The target was a TIGR02444 family protein from Gammaproteobacteria, possibly a single domain of it. Its binding site was mostly helical, with a cluster of basic side chains, several glutamates and patches of nonpolar surface.

Target sequence: MCADLWSFALSTYTRPGVEAACLRLQEQGADVCLLLCGAWLEQRGVGCVPERMQALQQIARPWQMQVIEPLRRVRVQWRELAQQDESLAALRERVKALELDAERQLLARLEALVLGWQAGDGVGQPQWLERLATEDAANLDPDALQQLRVEVTGT

Starting design, a 69-residue minibinder: MKEEKLEFFRKLKRENRDIVKPEDKELFDKLIERALAFVEEYGDEDDDEIDYTLFRKYKFALALIEARQ

A model of the two together, with the target as the first chain:
């Protein structure tokens, strides 16, 4: 059992198919950091209720819109330009690092929020993953979501 | 293109595995294994999200290399 959310995310990405599933879900509009947090809460036995989902989303949505997405947009827009410009390529590498740091910061903020939520208290529903995914996007690939479910639940 | 990416992760493992903490060596090996498998499947694709995913894999491995206490 992973003691912190970042370590949980690292461990989860070592499992077959997880990265492809997360990439597919992100392409369809899901907040993968939020989904990983949900999976971590499931592992800890923390129950899912609408109030807890809303609290997580109130942190995640502004950070995605205001911090992560702008960095991602720069990374995407600079790709072709950087192929012909070595100095810009170096700057783009730094943008990729900032984007990842911003994702790590989101995970840290979600972790800090959930510190007071009791594991194993029997309150709420056990599944976070599907419930959080449904709240964020209507058209998620059910096969990608199922792959993530399988790898998060298995060992 | 694919072969360069495979060698990048092979070299990363070869040069750094000895300094990864003992408790992290298995996770480090798995991260490298998954990176190599991803490169085998997607490494010739000219796609920005694949490129970012490989960057993330590198940074995850680097975090274990740089972890001290």

The binder's second helix lay against target Thr14, while its third helix and the preceding loop covered the rest of the site. All structures and binding outcomes here were predicted, with no experimental measurement behind them. Each mutation was made on the current lead, initially the starting design, and judged against it.

## Trial 1: D51Y

Binder Asp51, in the third helix, formed salt bridges with target Arg92 and Lys96. Tyrosine there gave a far poorer predicted binder, which could not be placed reliably on the target. Trading a carboxylate for a bulky neutral ring probably suited this basic patch badly.

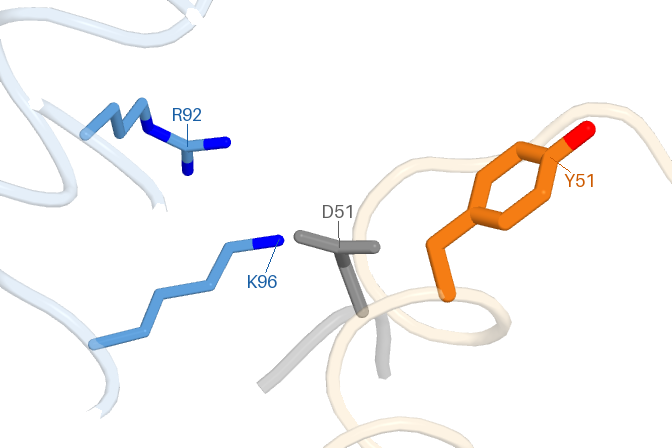
D51Y, with the old side chain in gray, the new one in orange, and target Arg92 and Lys96 in blue. Throughout, dashed lines are the polar contacts of just the one model drawn; some don't hold up in repeat predictions, and the text doesn't count them.

## Trial 2: Y52R

The binder's neighboring Tyr52 rested against target Arg75, Lys96, Glu99 and Glu103, and hydrogen-bonded to Glu103 and the Leu100 backbone. The arginine variant was a poorer predicted binder. Arg52 paired with Glu99 and Glu103 but sat near target Arg72 and Arg75. Repulsion and the loss of the ring's contacts likely outweighed the new salt bridges.

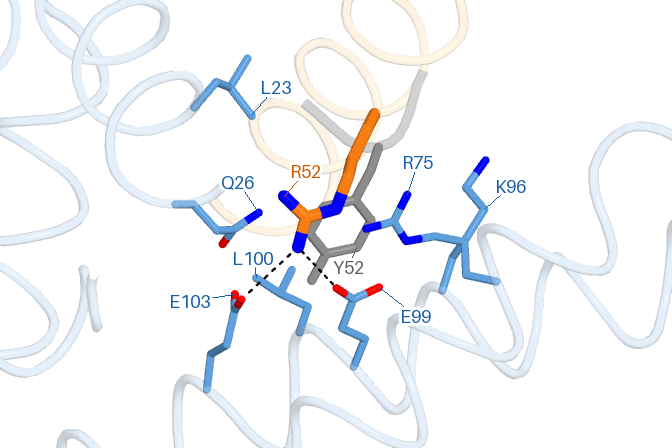
Y52R among target residues including Arg75, Glu99, Leu100 and Glu103.

## Trial 3: D47N

In the binder's loop, Asp47 only grazed target Arg79. Asparagine left predicted binding about the same. Residue 47 took over from binder Asp46 in making a backbone hydrogen bond to Arg79, and binder Asp51 gained a salt bridge to that arginine, so the contacts seemed mainly to have been redistributed.

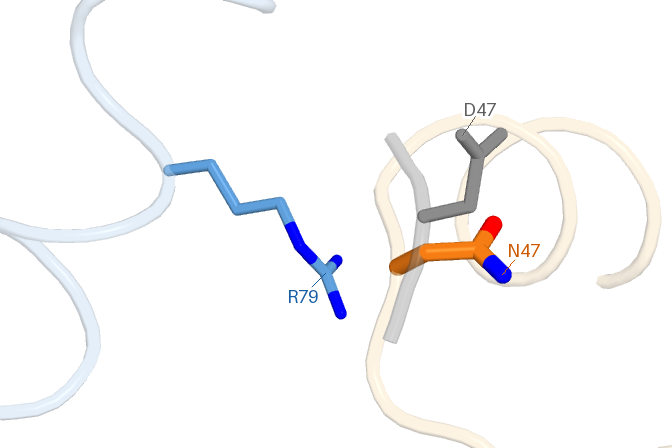
D47N beside target Arg79.

## Trial 4: D48W

Early in the third helix, binder Asp48 made salt bridges with target Arg75 and Arg92 and lay against Val76 and Arg79. With tryptophan, the design became a much poorer predicted binder and had no dependable docking position. Lost charge, added bulk or both could have been responsible.

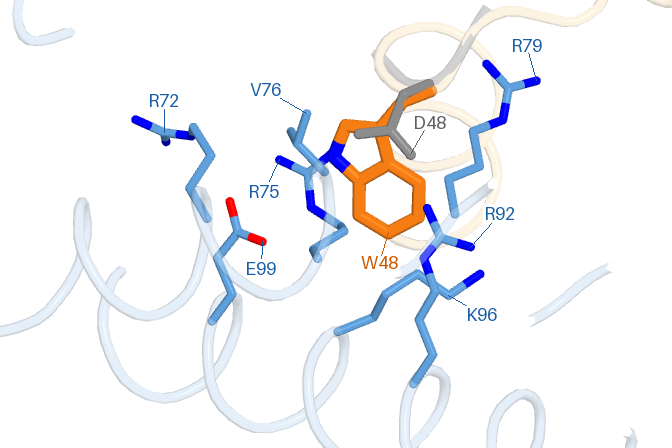
D48W laid onto the earlier design's pose, with target residues including Arg75, Val76, Arg79 and Arg92.

## Trial 5: L31F

Leu31, in the binder's second helix, touched target Thr14. Phenylalanine made a poorer predicted binder. The ring still touched Thr14, so the contacts did not explain the decline.

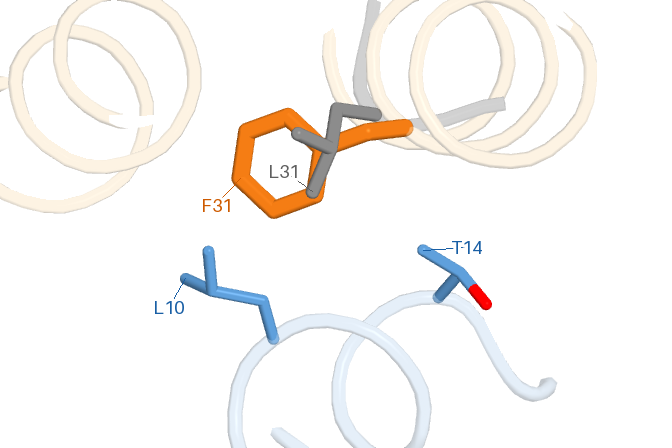
L31F with target Leu10 and Thr14.

## Trial 6: D48R

This mutation reversed the charge of binder Asp48, the partner of target Arg75 and Arg92. The result was a far poorer predicted binder whose placement was uncertain. Arginine would be expected to repel those residues. Together with the tryptophan result, this suggested that the position needed a compact, acidic side chain.

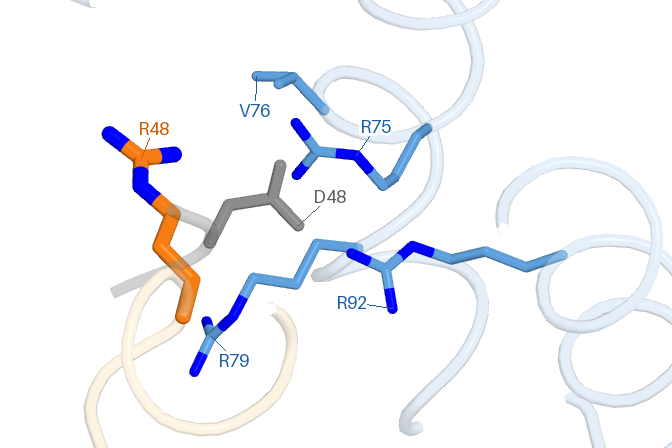
D48R with target Arg75, Val76, Arg79 and Arg92.

## Trial 7: K59L

Binder Lys59, further along the third helix, leaned on target Leu100. Leucine produced a much poorer predicted binder, and no trustworthy arrangement of the complex emerged. The original contact did not account for this, since leucine would ordinarily suit a nonpolar neighbor.

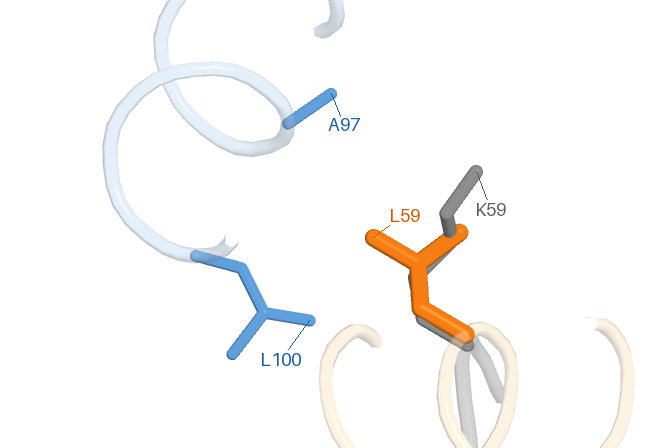
K59L near target Ala97 and Leu100.

## Trial 8: F60Y

The ring of binder Phe60 sat against target Trp6, Leu10 and Tyr13. The tyrosine variant was neither a better nor a poorer predicted binder. Tyr60 kept the same partners, although binder Leu27 lost touch with target Thr14. The patch apparently accepted either ring and gained nothing from a hydroxyl.

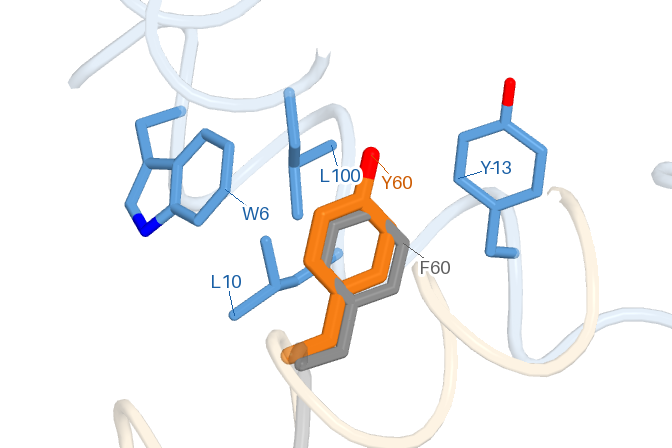
F60Y with target Trp6, Leu10, Tyr13 and Leu100.

## Trial 9: T53N

Binder Thr53, in the third helix, contacted target Glu19. Changing it to asparagine made little difference to predicted binding. Asn53 scarcely reached Glu19, but binder Arg34 paired with that glutamate, and binder Asp47 and Asp48 gained polar contacts with target Arg79, perhaps in compensation.

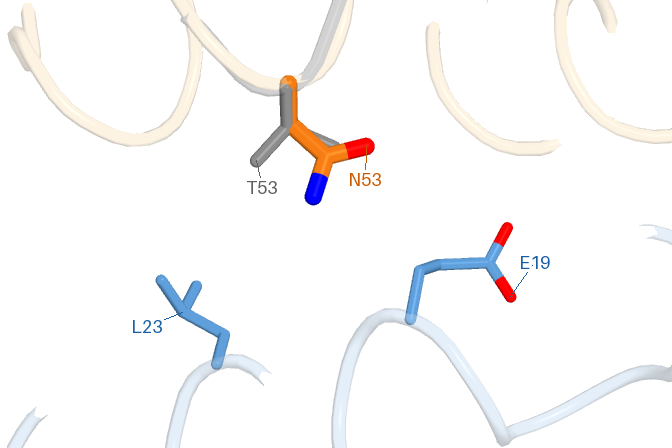
T53N near target Glu19 and Leu23.

## Trial 10: D51E

This mutation lengthened binder Asp51, the partner of target Arg92 and Lys96, by one methylene group. The variant was a far better predicted binder and became the current lead.

Glu51 kept those salt bridges and also reached target Arg79. It came near the like-charged target Glu93, and binder Asp46 lost its backbone hydrogen bond to Arg79, but the longer reach apparently outweighed these costs. Unlike tyrosine, glutamate added length while preserving the charge that complemented the basic cluster.

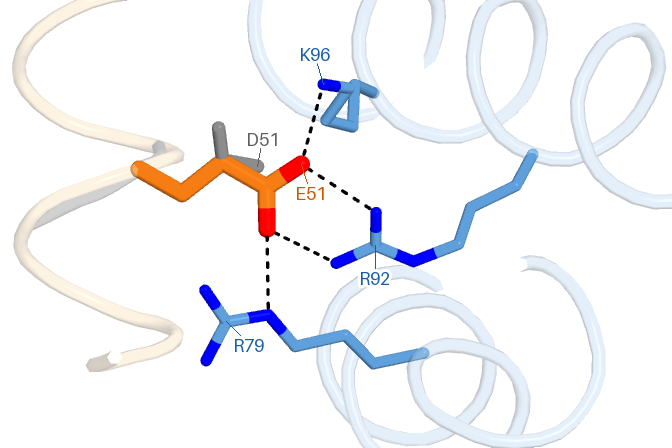
D51E with target Arg79, Arg92 and Lys96.

## Trial 11: K57H

In the current lead, now carrying D51E, third-helix Lys57 lay against target Glu19 and formed a salt bridge with it. Histidine gave a comparable predicted binder. His57 retained the packing without the bridge. New contacts may have filled the gap: binder Arg34 paired with Glu19, binder Phe38 met target Ala20, and binder Arg56 hydrogen-bonded to target Tyr13.

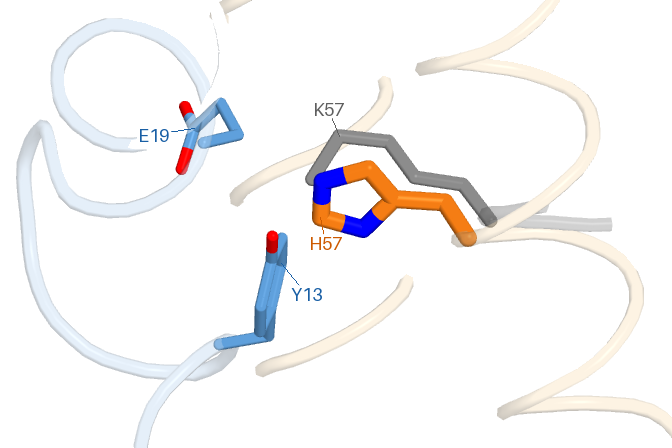
K57H beside target Tyr13 and Glu19.

## Trial 12: R56I

Binder Arg56, one position earlier, formed a salt bridge with target Glu19 and touched Leu100. Predicted binding held about level with isoleucine, which only brushed target Tyr13 and Leu100. Binder Arg34 again picked up Glu19, and binder Phe38 and Tyr42 settled against target Ala20, plausibly offsetting the loss.

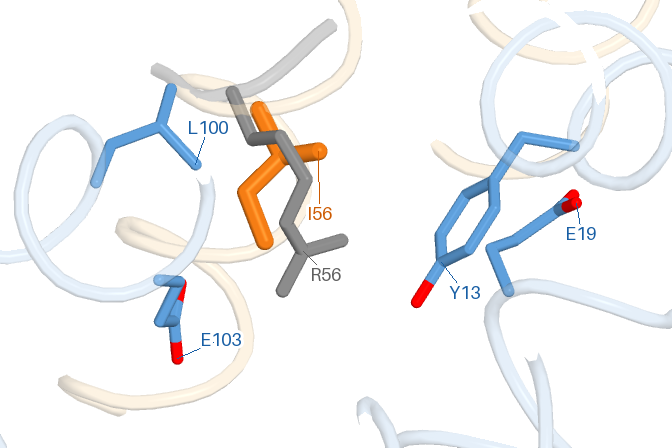
R56I with target Tyr13, Glu19, Leu100 and Glu103.

## Trial 13: F55W

Phe55, in the binder's third helix, covered target Lys96 and Ala97. Enlarging it to tryptophan yielded a poorer predicted binder. Trp55 added contact with target Leu100 and a hydrogen bond to Glu93, but binder Glu51 lost its bridge to Lys96, and binder Tyr52 no longer packed against target Glu103. The larger ring may have made its gains at its neighbors' expense.

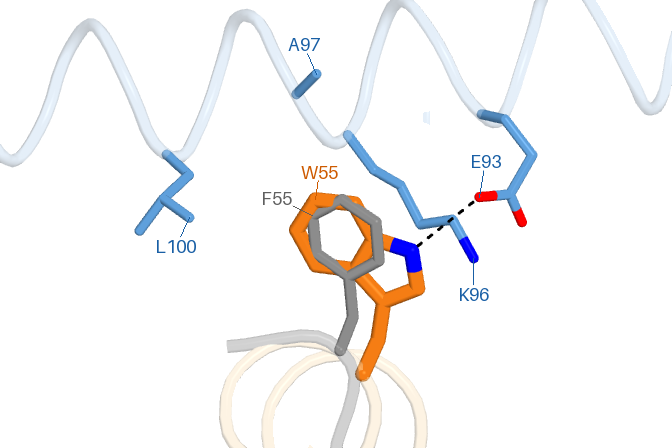
F55W with target Glu93, Lys96, Ala97 and Leu100.

## Trial 14: K57Y

Binder Lys57, still paired with target Glu19, was next changed to tyrosine. This was a better predicted binder, and the current lead became D51E+K57Y.

Tyr57 lay against Glu19 and hydrogen-bonded both to it and to the backbone of target Tyr13. Binder Arg34 paired with Glu19, and binder Arg56 and Phe60 gained contact with target Tyr13 and Ala9, respectively. Meanwhile, binder Asp48 lost target Val76, and binder Glu51 parted from target Arg92 and Glu93. A ring tipped with a hydroxyl probably supplied hydrogen bonds beyond the reach of the shorter histidine.

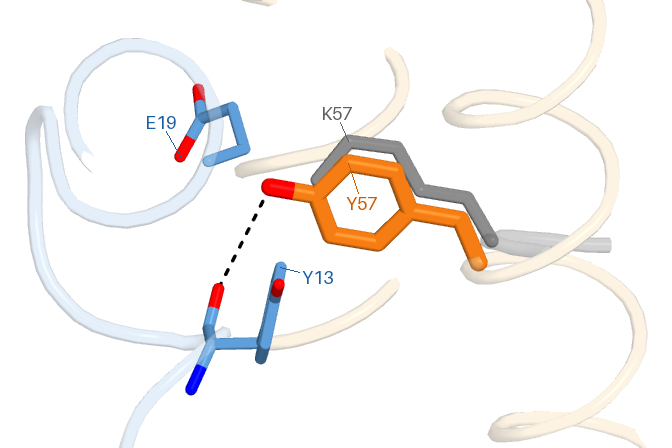
K57Y beside target Tyr13 and Glu19.

## Trial 15: D47F

Binder Asp47 remained in marginal contact with target Arg79. Putting phenylalanine in this loop position led to a poorer predicted binder. Phe47 was equally peripheral, and binder Glu51 regained target Arg92, so the contacts offered no clear cause. A large nonpolar ring with little to cover may have been unfavorable.

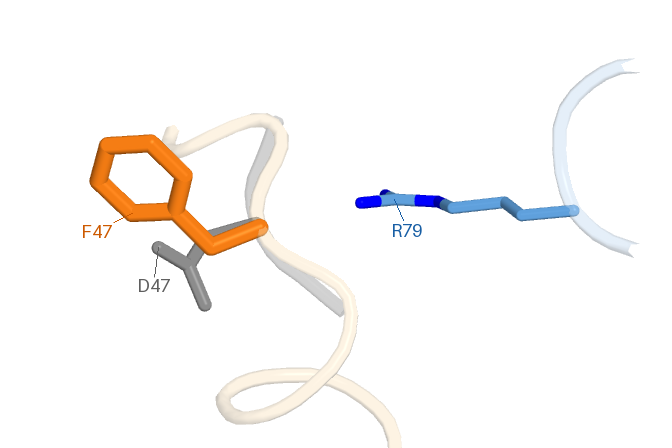
D47F beside target Arg79.

## Trial 16: A67Q

Near the end of the third helix, binder Ala67 had no lasting contact with the target. The glutamine variant was a similar predicted binder. Gln67 found no consistent partner either, presumably because it lay outside the interface.

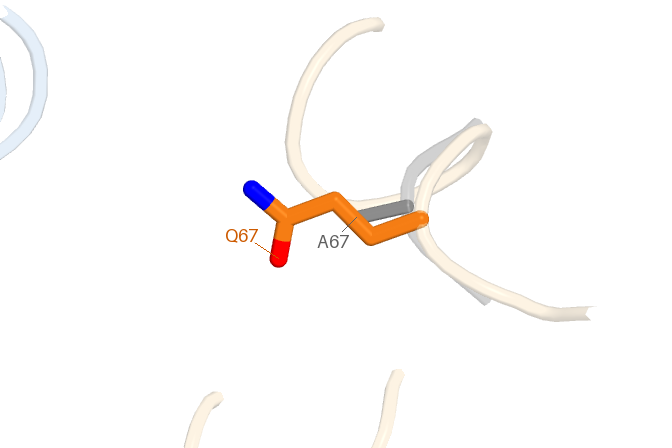
A67Q, with no target residue close enough to be drawn.

## Trial 17: D47N

Asparagine was tried again at binder Asp47, on the fringe of target Arg79, this time alongside D51E+K57Y. Predicted binding was essentially unchanged. Asn47 also just skimmed Arg79. The position seemed to accept a small polar residue, charged or not, more readily than phenylalanine.

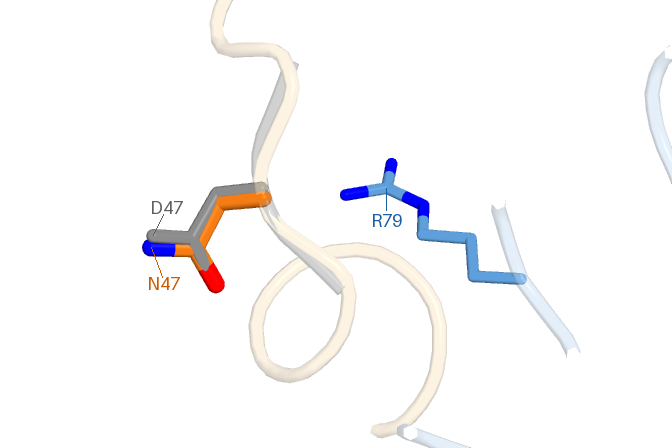
D47N near target Arg79.

## Trial 18: F38A

Phe38, in the binder's second helix, rested on target Glu19. Trimming it to alanine left a roughly equivalent predicted binder. Ala38 fell out of regular contact, while binder Asp48 regained target Val76 and binder Glu51 again paired with target Arg92, close to Glu93. The ring appeared dispensable.

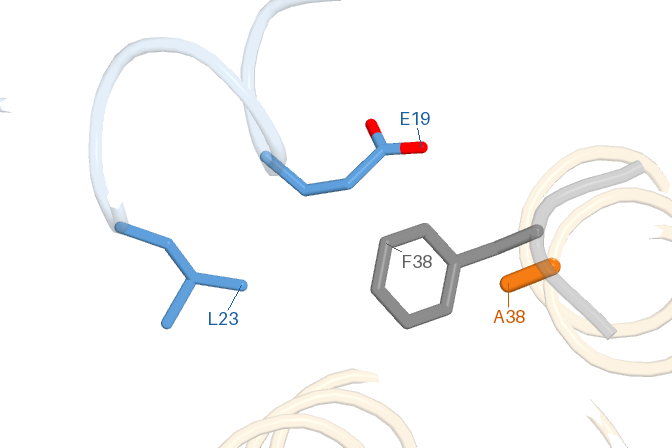
F38A with target Glu19 and Leu23.

## Trial 19: A63E

Binder Ala63, late in the third helix, touched target Trp6. With glutamate, the design was no better or poorer as a predicted binder. Glu63 contacted target Leu10 and formed a salt bridge with Arg104, but binder Phe60 lost target Ala9. Binder Asp48 and Glu51 shifted as in the previous trial. The gains and losses may have cancelled.

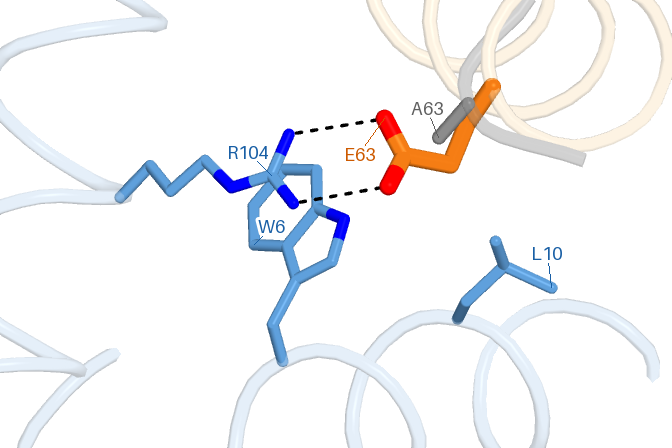
A63E with target Trp6, Leu10 and Arg104.

## The final design and what the target favored

The best design overall was D51E+K57Y, a far better predicted binder than the start, with a confidently modelled interface.

Final sequence: MKEEKLEFFRKLKRENRDIVKPEDKELFDKLIERALAFVEEYGDEDDDEIEYTLFRYYKFALALIEARQ

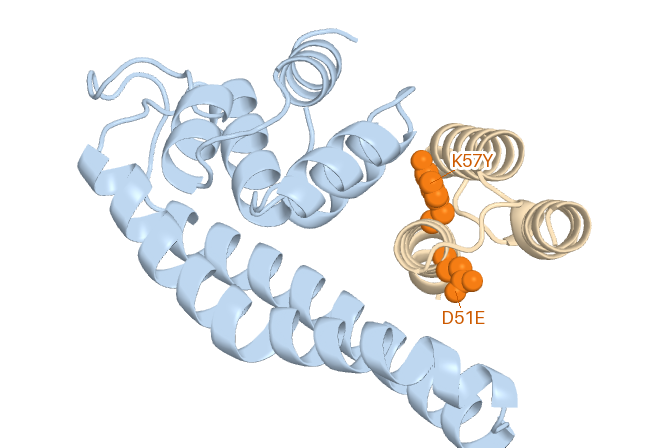
The final complex, with the target in pale blue, the binder in pale orange, and the side chains of D51E+K57Y as orange spheres.

The predictions favored acidic binder residues opposite target Arg75, Arg79 and Arg92. Position 48 did best with aspartate among the residues tried, and position 51 with glutamate, which in the final model retained only its bridge to Arg79. Binder Asp46 and Glu49 also engaged this cluster but were never varied.

Aromatic residues on the binder's third helix carried much of the remaining interface. The predictions favored Tyr52 against target Arg75, Glu99, Leu100 and Glu103; Phe55 over target Lys96, Ala97 and Leu100; Tyr57 hydrogen-bonded to target Glu19 and the Tyr13 backbone; and phenylalanine or tyrosine at position 60 against target Trp6, Leu10 and Tyr13. They also favored keeping binder Leu31 and Lys59, for reasons the contacts left unclear.

The binder changes to avoid were bulky neutral or basic residues in place of the acids at 48 and 51, arginine at 52, tryptophan at 55, leucine at 59, and phenylalanine at 31 or 47. Positions 38, 53, 56, 63 and 67 each tolerated the substitution tried, and a new salt bridge or hydrogen bond did not by itself ensure a better predicted binder.